The target is a transcriptional regulator with an XRE-family HTH domain, from Spelaeicoccus albus.

Target sequence: MRHPKIRERVAANIRARRIEAGLSQEQLAKLAGVERKTINRTEAIRTSPRIDVLGAIAEALNSSVEDLIRAD

Starting nanobody (VHH) sequence: QVQLVESGGGLVQPGGSLRLSCAASRSLDSFLVMGWYRQAPGKERESVASHFSNGSTDYADSVKGRFTISRDNAKNTVYLQMNSLKPEDTAVYYCTTFERGRRPASWGQGTQVTVSS

Folding the sequences together gives this model.
Amino acid sequence: MRHPKIRERVAANIRARRIEAGLSQEQLAKLAGVERKTINRTEAIRTSPRIDVLGAIAEALNSSVEDLIRAD
Amino acid sequence: QVQLVESGGGLVQPGGSLRLSCAASRSLDSFLVMGWYRQAPGKERESVASHFSNGSTDYADSVKGRFTISRDNAKNTVYLQMNSLKPEDTAVYYCTTFERGRRPASWGQGTQVTVSS
């Protein structure tokens, strides 16, 4: 896995925002227009989402790609 | 900030029914998701039912066919109709909303549902 720290950071940021929003992984997937497994694998650091998928997740979370990528 | 007030919980026998209500302090039009979570003693909080702004709904597998989420926009209220209740449904039930452009989600204080003979 190249760049494991950025994948870990994105996973942690998505999970934190999702919990703050009171959303299950399935609910977030529905809002973002992606499959539930996409959310699950991204949060589990099993995949690196494409930039457009990350954008959809960010919008669903009332957030931004910048917020999901940046360090705490 | 939206205020959420749950009501309708109580003690009911197995096989019985209850209807939970969640009154919001403002119009439901801006809510992306409105839903119900529950938490039993010693367990993690779990999603039970969700109503999305596009009209679609989603349910936990354990409640499909028994629970129905609905909303009344005129009353700013979301309902959870719970039929064929089982002891496993015993929990505190929380109403939640996630509103467009706002973070975090809003949560009610919860209402106790107890299913016992």

Every structure and every verdict on binding here was computed by structure prediction; none was measured.

The first mutant carried S56A + G101A and was predicted to bind worse than the template, which at this point was the starting nanobody. S56, in CDR2, had used its side chain to hydrogen-bond the target's K30, and G101, in CDR3, had made a backbone hydrogen bond to the target's N62. The mutant's complex was not predicted confidently, so its new contacts can't be read. Alanine has no hydroxyl, so the K30 bond at position 56 could not have survived, which may be part of the loss. What G101A contributed can't be separated out. The template stayed as it was.

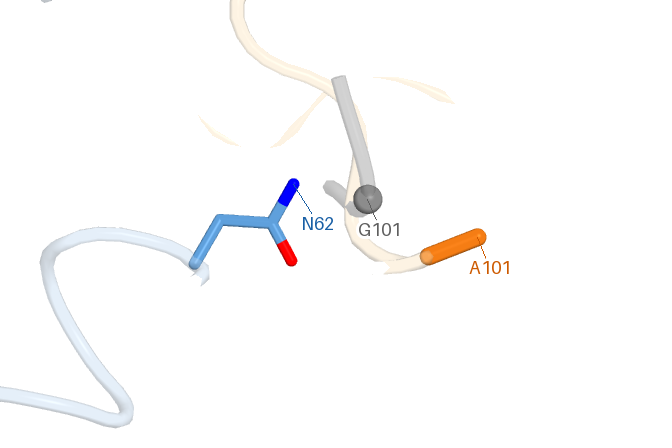
Close-up of G101A in the binder, with the old side chain in gray, the new one in orange and the target's N62 in blue. Here and below, any dashes link polar atoms that lie close in one sampled model; the description keeps to bonds found in a majority of the models.

Next came S50E + S56Y, both in CDR2, and this mutant also scored below the template. S50 had hydrogen-bonded and packed against the target's Q27, while S56 again held the bond to K30. With the new residues in place, the model no longer settled on a reliable complex. One plausible reason is that S50 is small and neutral, and glutamate put a larger, charged group against the uncharged Q27. Because tyrosine arrived at position 56 in the same mutant, the blame can't be assigned to either mutation.

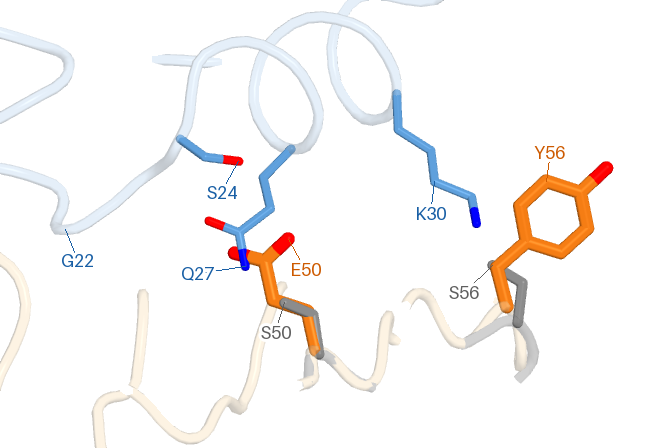
Close-up of S50E and S56Y laid onto the earlier design's pose, with the target's G22, S24, Q27 and K30.

S50→R tested the same CDR2 position on its own, with the opposite charge. It was predicted to be deleterious. The serine's hydrogen bond and packing with the target's Q27 were again at stake, and again no trustworthy arrangement emerged to show what replaced them. Since this was a single mutation, the loss belongs to position 50. Arginine is long and charged where serine is compact and neutral, and Q27 offers no charge to pair with it, which probably made the swap costly.

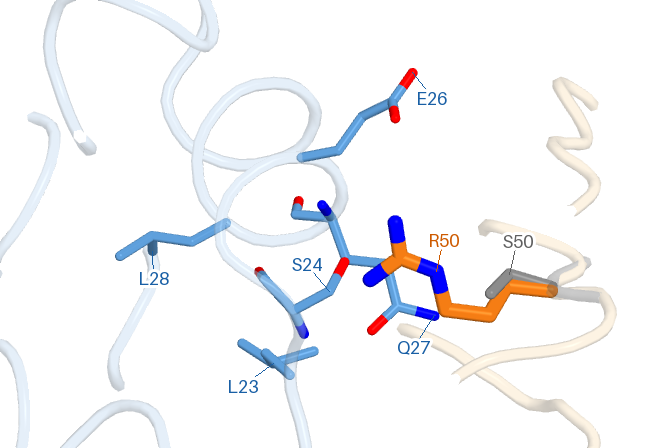
Close-up of S50R laid onto the earlier design's pose, with the target's L23, S24, E26, Q27 and L28.

Then F98, in CDR3, was changed to leucine: F98→L. The mutant was predicted to bind worse. F98 had been the most widely connected hydrophobic residue of the binder, packing against the target's A21, L23, L31, L61 and N62. Leucine is also hydrophobic, but it is smaller and has no aromatic ring, so it likely filled that greasy patch less well. The pose was too uncertain to show which contacts were lost. F98 remained in the template.

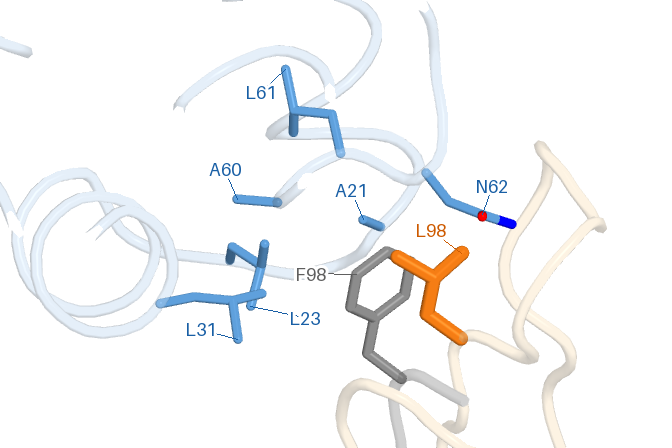
Close-up of F98L, with the target's A21, L23, L31, A60, L61 and N62.

The fifth mutant combined L32M in CDR1 with S56D in CDR2, and it scored above the template. L32 had made only marginal contact with the target's L31 and N62, whereas M32 packed against L31 and A60. At position 56, the serine's hydrogen bond to K30 gave way to an aspartate that sat only at the edge of contact with that lysine. Methionine's longer, flexible hydrophobic side chain probably suited the leucine and alanine, and a negative charge near K30 is at least compatible with its positive one. The two mutations came together, so the predicted gain is shared. Both M32 and D56 were carried into the new template.

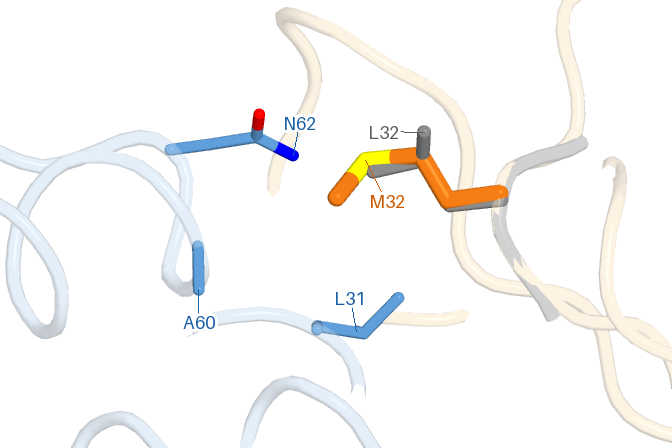
Close-up of L32M, with the target's L31, A60 and N62.

P104→A, in CDR3, was tried alone on that template, and the modelled interaction got much stronger. The direct contact hardly changed: P104 had packed against the target's E20, and so did A104. Elsewhere, the binder's Y37 gained a hydrogen bond to Q27, while its R103 lost its packing on R17 and N62 and a hydrogen bond to the backbone of N62. That tally doesn't account for so large an improvement. Proline is more rigid than alanine, so the swap may have let the loop settle more comfortably, but this is only an inference. A104 joined the template.

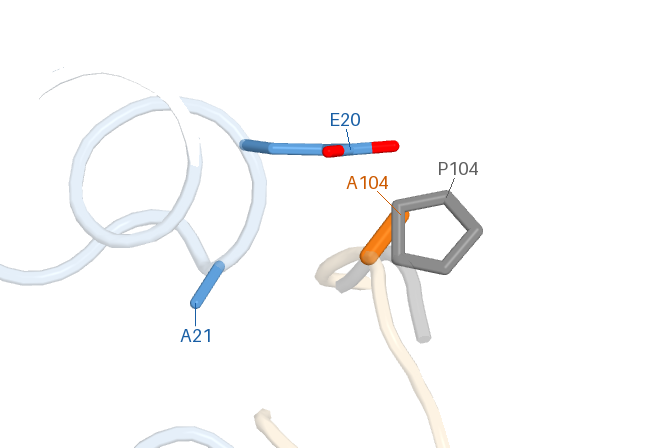
Close-up of P104A, with the target's E20 and A21.

Two more CDR3 positions changed together in E99H + G101Y, a mutant that was predicted to bind worse than the template. Both E99 and G101 had reached the target's N62 through backbone hydrogen bonds. H99 kept its bond, as might be expected of a contact that doesn't depend on the side chain, but Y101 was left only grazing N62. R103 regained packing on R17, without rescuing the result. Tyrosine's bulk, in place of a glycine with no side chain, may have disturbed the close backbone approach. The histidine can't be cleared of blame, though, and the template was unchanged.

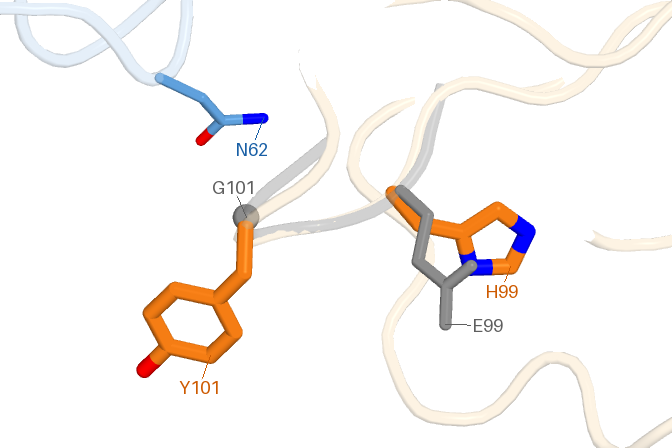
Close-up of E99H and G101Y, with the target's N62.

With F52L + F98Y, hydrophobic residues in CDR2 and CDR3 were altered at once, and the outcome was again deleterious by prediction. On paper the contacts looked healthy. L52 still packed against the target's Q27, K30 and L31, as F52 had. Y98 kept A21, L23 and L61, added L31, and formed hydrogen bonds to N62 and to the backbones of A60 and L61. V33 also gained packing on L23, and Y37 exchanged its bond to Q27 for packing on G22. The contacts therefore don't explain the loss. One possibility is that tyrosine's polar hydroxyl was costly to bury beside so many hydrophobic residues, but the leucine at 52 may have mattered just as much.

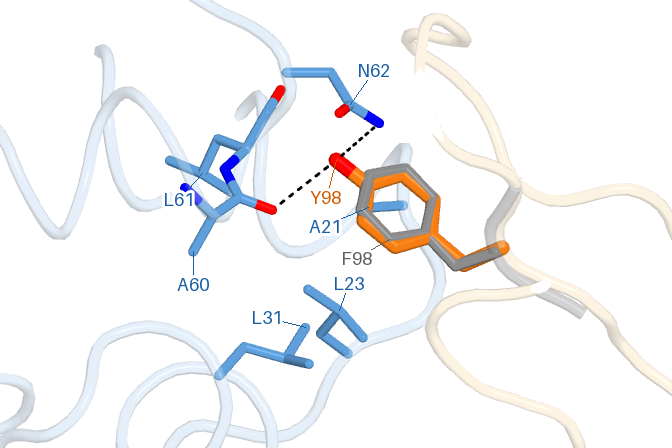
Close-up of F98Y, with the target's A21, L23, L31, A60, L61 and N62.

S50K + D56S returned to CDR2, placing a lysine at position 50 and restoring the original serine at 56. This mutant was predicted to bind far worse. S50 had been hydrogen-bonded to the target's Q27, and D56 had sat at the margin of K30. The complex could not be modelled with confidence. The change put a positive charge into a neighborhood that already holds K30 and removed a negative one, so charge repulsion is a reasonable suspect. How much each mutation cost remains unknown.

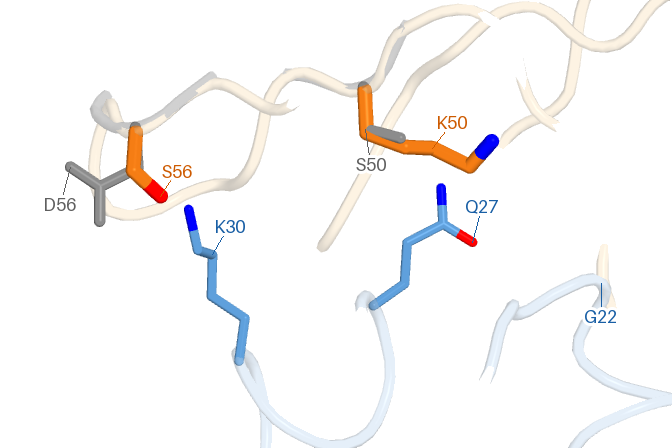
Close-up of S50K and D56S laid onto the earlier design's pose, with the target's G22, Q27 and K30.

The following mutant, F52N + A105D, had one change in CDR2 and one in CDR3, and it too scored far below the template. F52 had packed against the target's Q27, K30 and L31. A105 had packed on A21 and shared a hydrogen bond with E20, backbone to backbone. None of this could be followed into the mutant, whose pose was unreliable. Asparagine is polar and smaller than phenylalanine, a poor substitute for hydrophobic packing on L31, while aspartate brought a negative charge close to the negatively charged E20. Either could have done the damage.

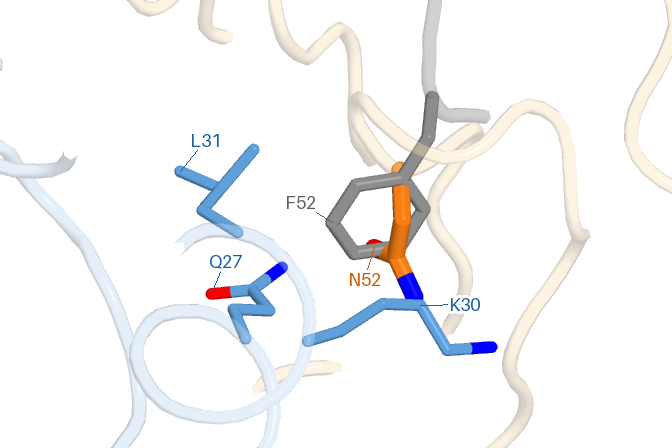
Close-up of F52N laid onto the earlier design's pose, with the target's Q27, K30 and L31.

F52 changed again in F52M + R100L, and the mutant was predicted to be deleterious. M52 kept its packing on the target's Q27 and K30 but lost L31. R100, in CDR3, had made only slight contact with N62, and L100 did no better. Around them, M32 let go of A60 and Y37 lost its bond to Q27, while V33 packed on L23, Y37 packed on G22 and D58 formed a salt bridge with K30. Methionine lacks phenylalanine's flat aromatic face, which may be why L31 slipped away. The salt bridge did not make up the difference, and F52 and R100 stayed.

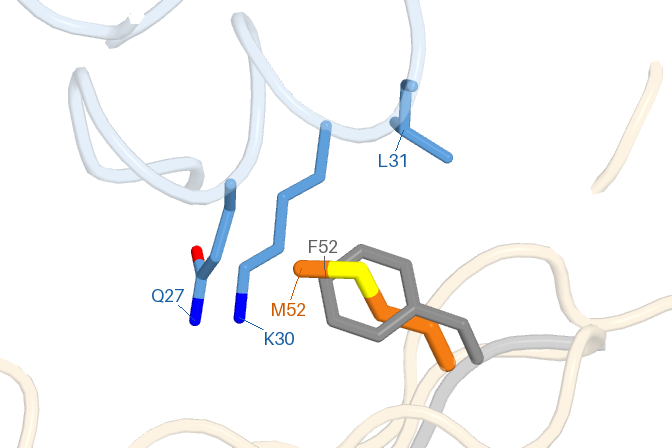
Close-up of F52M, with the target's Q27, K30 and L31.

R102→T, a single mutation in CDR3, was predicted to be neutral. R102 had met the target's N62 through a backbone hydrogen bond, and T102 made the same one. That fits the chemistry: a bond made by the backbone can outlast a change of side chain. The arginine's long, charged side chain evidently added little that the model could detect. With nothing gained, the template kept R102.

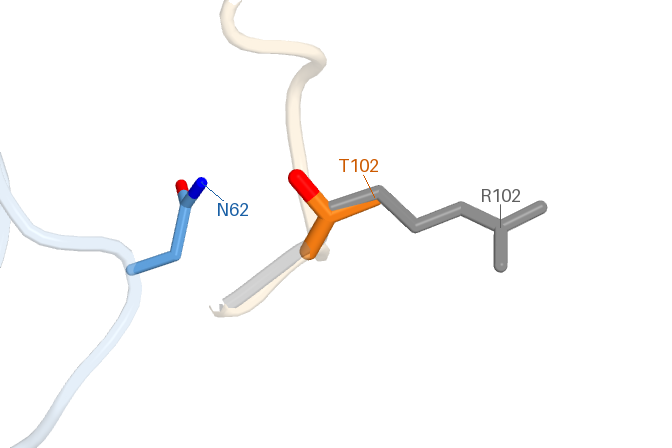
Close-up of R102T, with the target's N62.

In S50D + F52S, two CDR2 neighbors changed together, and the predicted binding fell far below the template's. S50 had supplied the hydrogen bond to the target's Q27, and F52 the packing on Q27, K30 and L31. The model offered no dependable view of what D50 and S52 did instead. Serine is too small and polar to replace a phenylalanine against L31, and that probably hurt. The aspartate put another charge at position 50, so its share of the loss stays open.

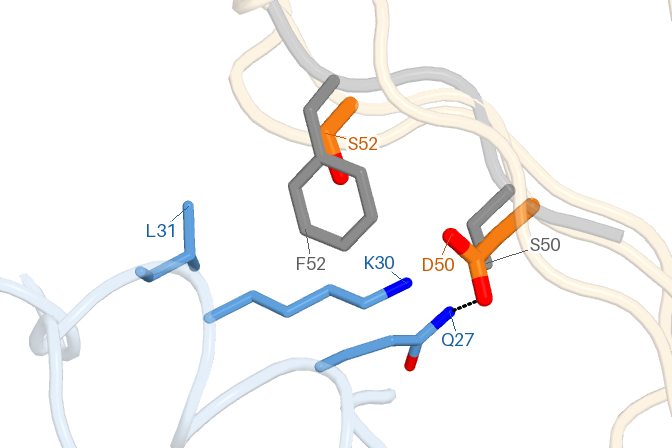
Close-up of F52S and S50D, with the target's Q27, K30 and L31.

T97L + A105G changed both ends of CDR3's contact region, and this mutant was predicted to be beneficial. Neither T97 nor L97 had a steady contact with the target. G105 kept the backbone-to-backbone hydrogen bond with E20 but gave up the alanine's packing on A21, and A104 lost its packing on E20. In return, the framework residue W107 packed on the target's G22. Glycine's lack of a side chain may have allowed a closer fit there, though L97 could have helped from within the binder, and the contacts don't decide between them. L97 and G105 both entered the template.

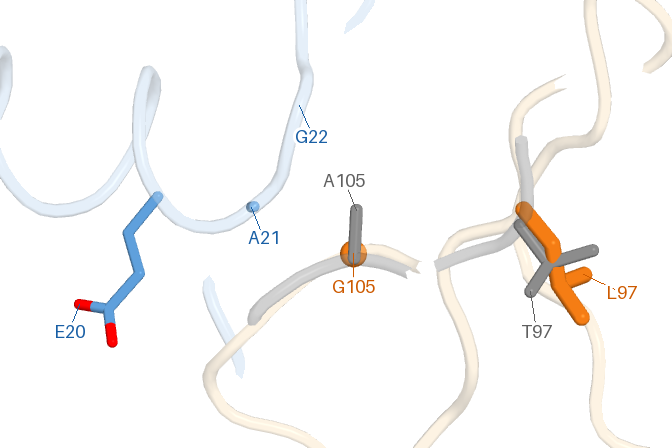
Close-up of A105G and T97L, with the target's E20, A21 and G22.

On this updated template, R102→T was tried once more, and the prediction came out level again. The backbone hydrogen bond to the target's N62 was present with arginine and with threonine alike. Seeing the same result in two templates strengthens the inference that the side chain at 102 matters little here. R102 was retained.

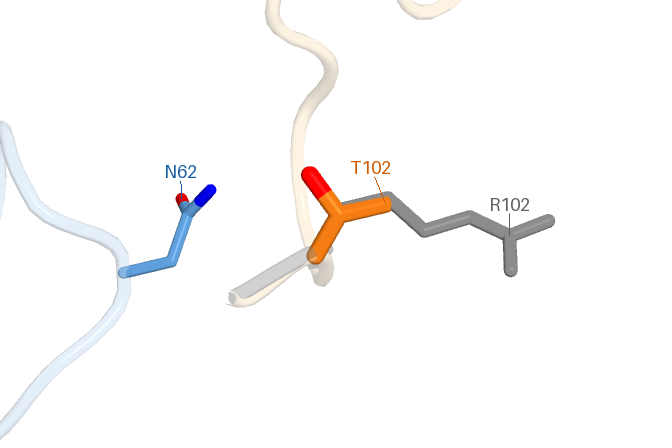
Close-up of R102T in the updated template, with the target's N62.

F52W + D56Y put two large aromatic residues into CDR2, and the modelled interaction became far weaker. F52 had been packing against the target's Q27, K30 and L31, while D56 packed on K30 and formed a salt bridge with it. The mutant gave no confident pose to compare. Tyrosine can't supply the negative charge that paired with K30, and tryptophan is bulkier than the phenylalanine it replaced; either change could have been harmful. Neither was kept.

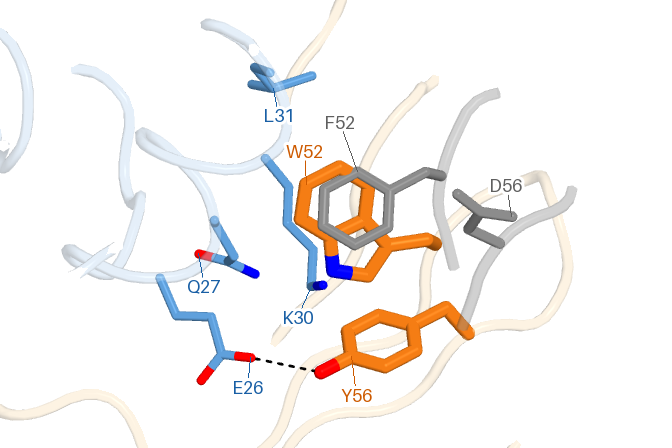
Close-up of F52W and D56Y, with the target's E26, Q27, K30 and L31.

The best design overall was therefore the template that emerged from T97L + A105G. It carries L32M, S56D, T97L, P104A and A105G, and is predicted to bind far better than the starting nanobody.

Final nanobody sequence: QVQLVESGGGLVQPGGSLRLSCAASRSLDSFMVMGWYRQAPGKERESVASHFSNGDTDYADSVKGRFTISRDNAKNTVYLQMNSLKPEDTAVYYCTLFERGRRAGSWGQGTQVTVSS

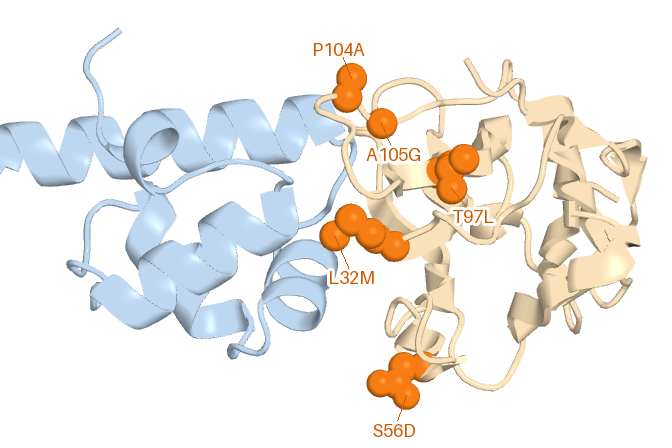
The whole final complex, with the target in pale blue, the binder in pale orange and the side chains that differ from the start as orange spheres.

What the predictions favor is a binder that covers a hydrophobic patch on this target and respects the charged and polar residues around it. F98 is central to that, packing on A21, L23 and L61. Leucine alone was worse there, and tyrosine was worse in company with F52L, so phenylalanine is the safest choice. F52 does a similar job over Q27, K30 and L31. Leucine, methionine, asparagine, serine and tryptophan all accompanied losses, though always alongside a second mutation. At position 32, methionine is promising for reaching L31 and A60, with the caveat that it arrived together with S56D.

Position 50 favors a small, neutral serine facing Q27. Arginine failed there alone, and glutamate, lysine and aspartate failed in combinations, so charge is best avoided. Position 56 faces K30, and aspartate, which forms a salt bridge with it in the final model, looks like the best option. Alanine, tyrosine and a return to serine all appeared in losing mutants, but never alone.

In CDR3, the binder's backbone does much of the work, with E99, G101 and R102 all bonding to N62 in this way. The side chain at 102 seems free to vary, while glycine at 101 looks worth keeping, since alanine and tyrosine both came with losses. Alanine at 104 is the clearest single improvement over proline. At 105, beside E20, a very small residue is favored: glycine came with a gain, and aspartate with a large loss, each with a partner mutation that may share the responsibility.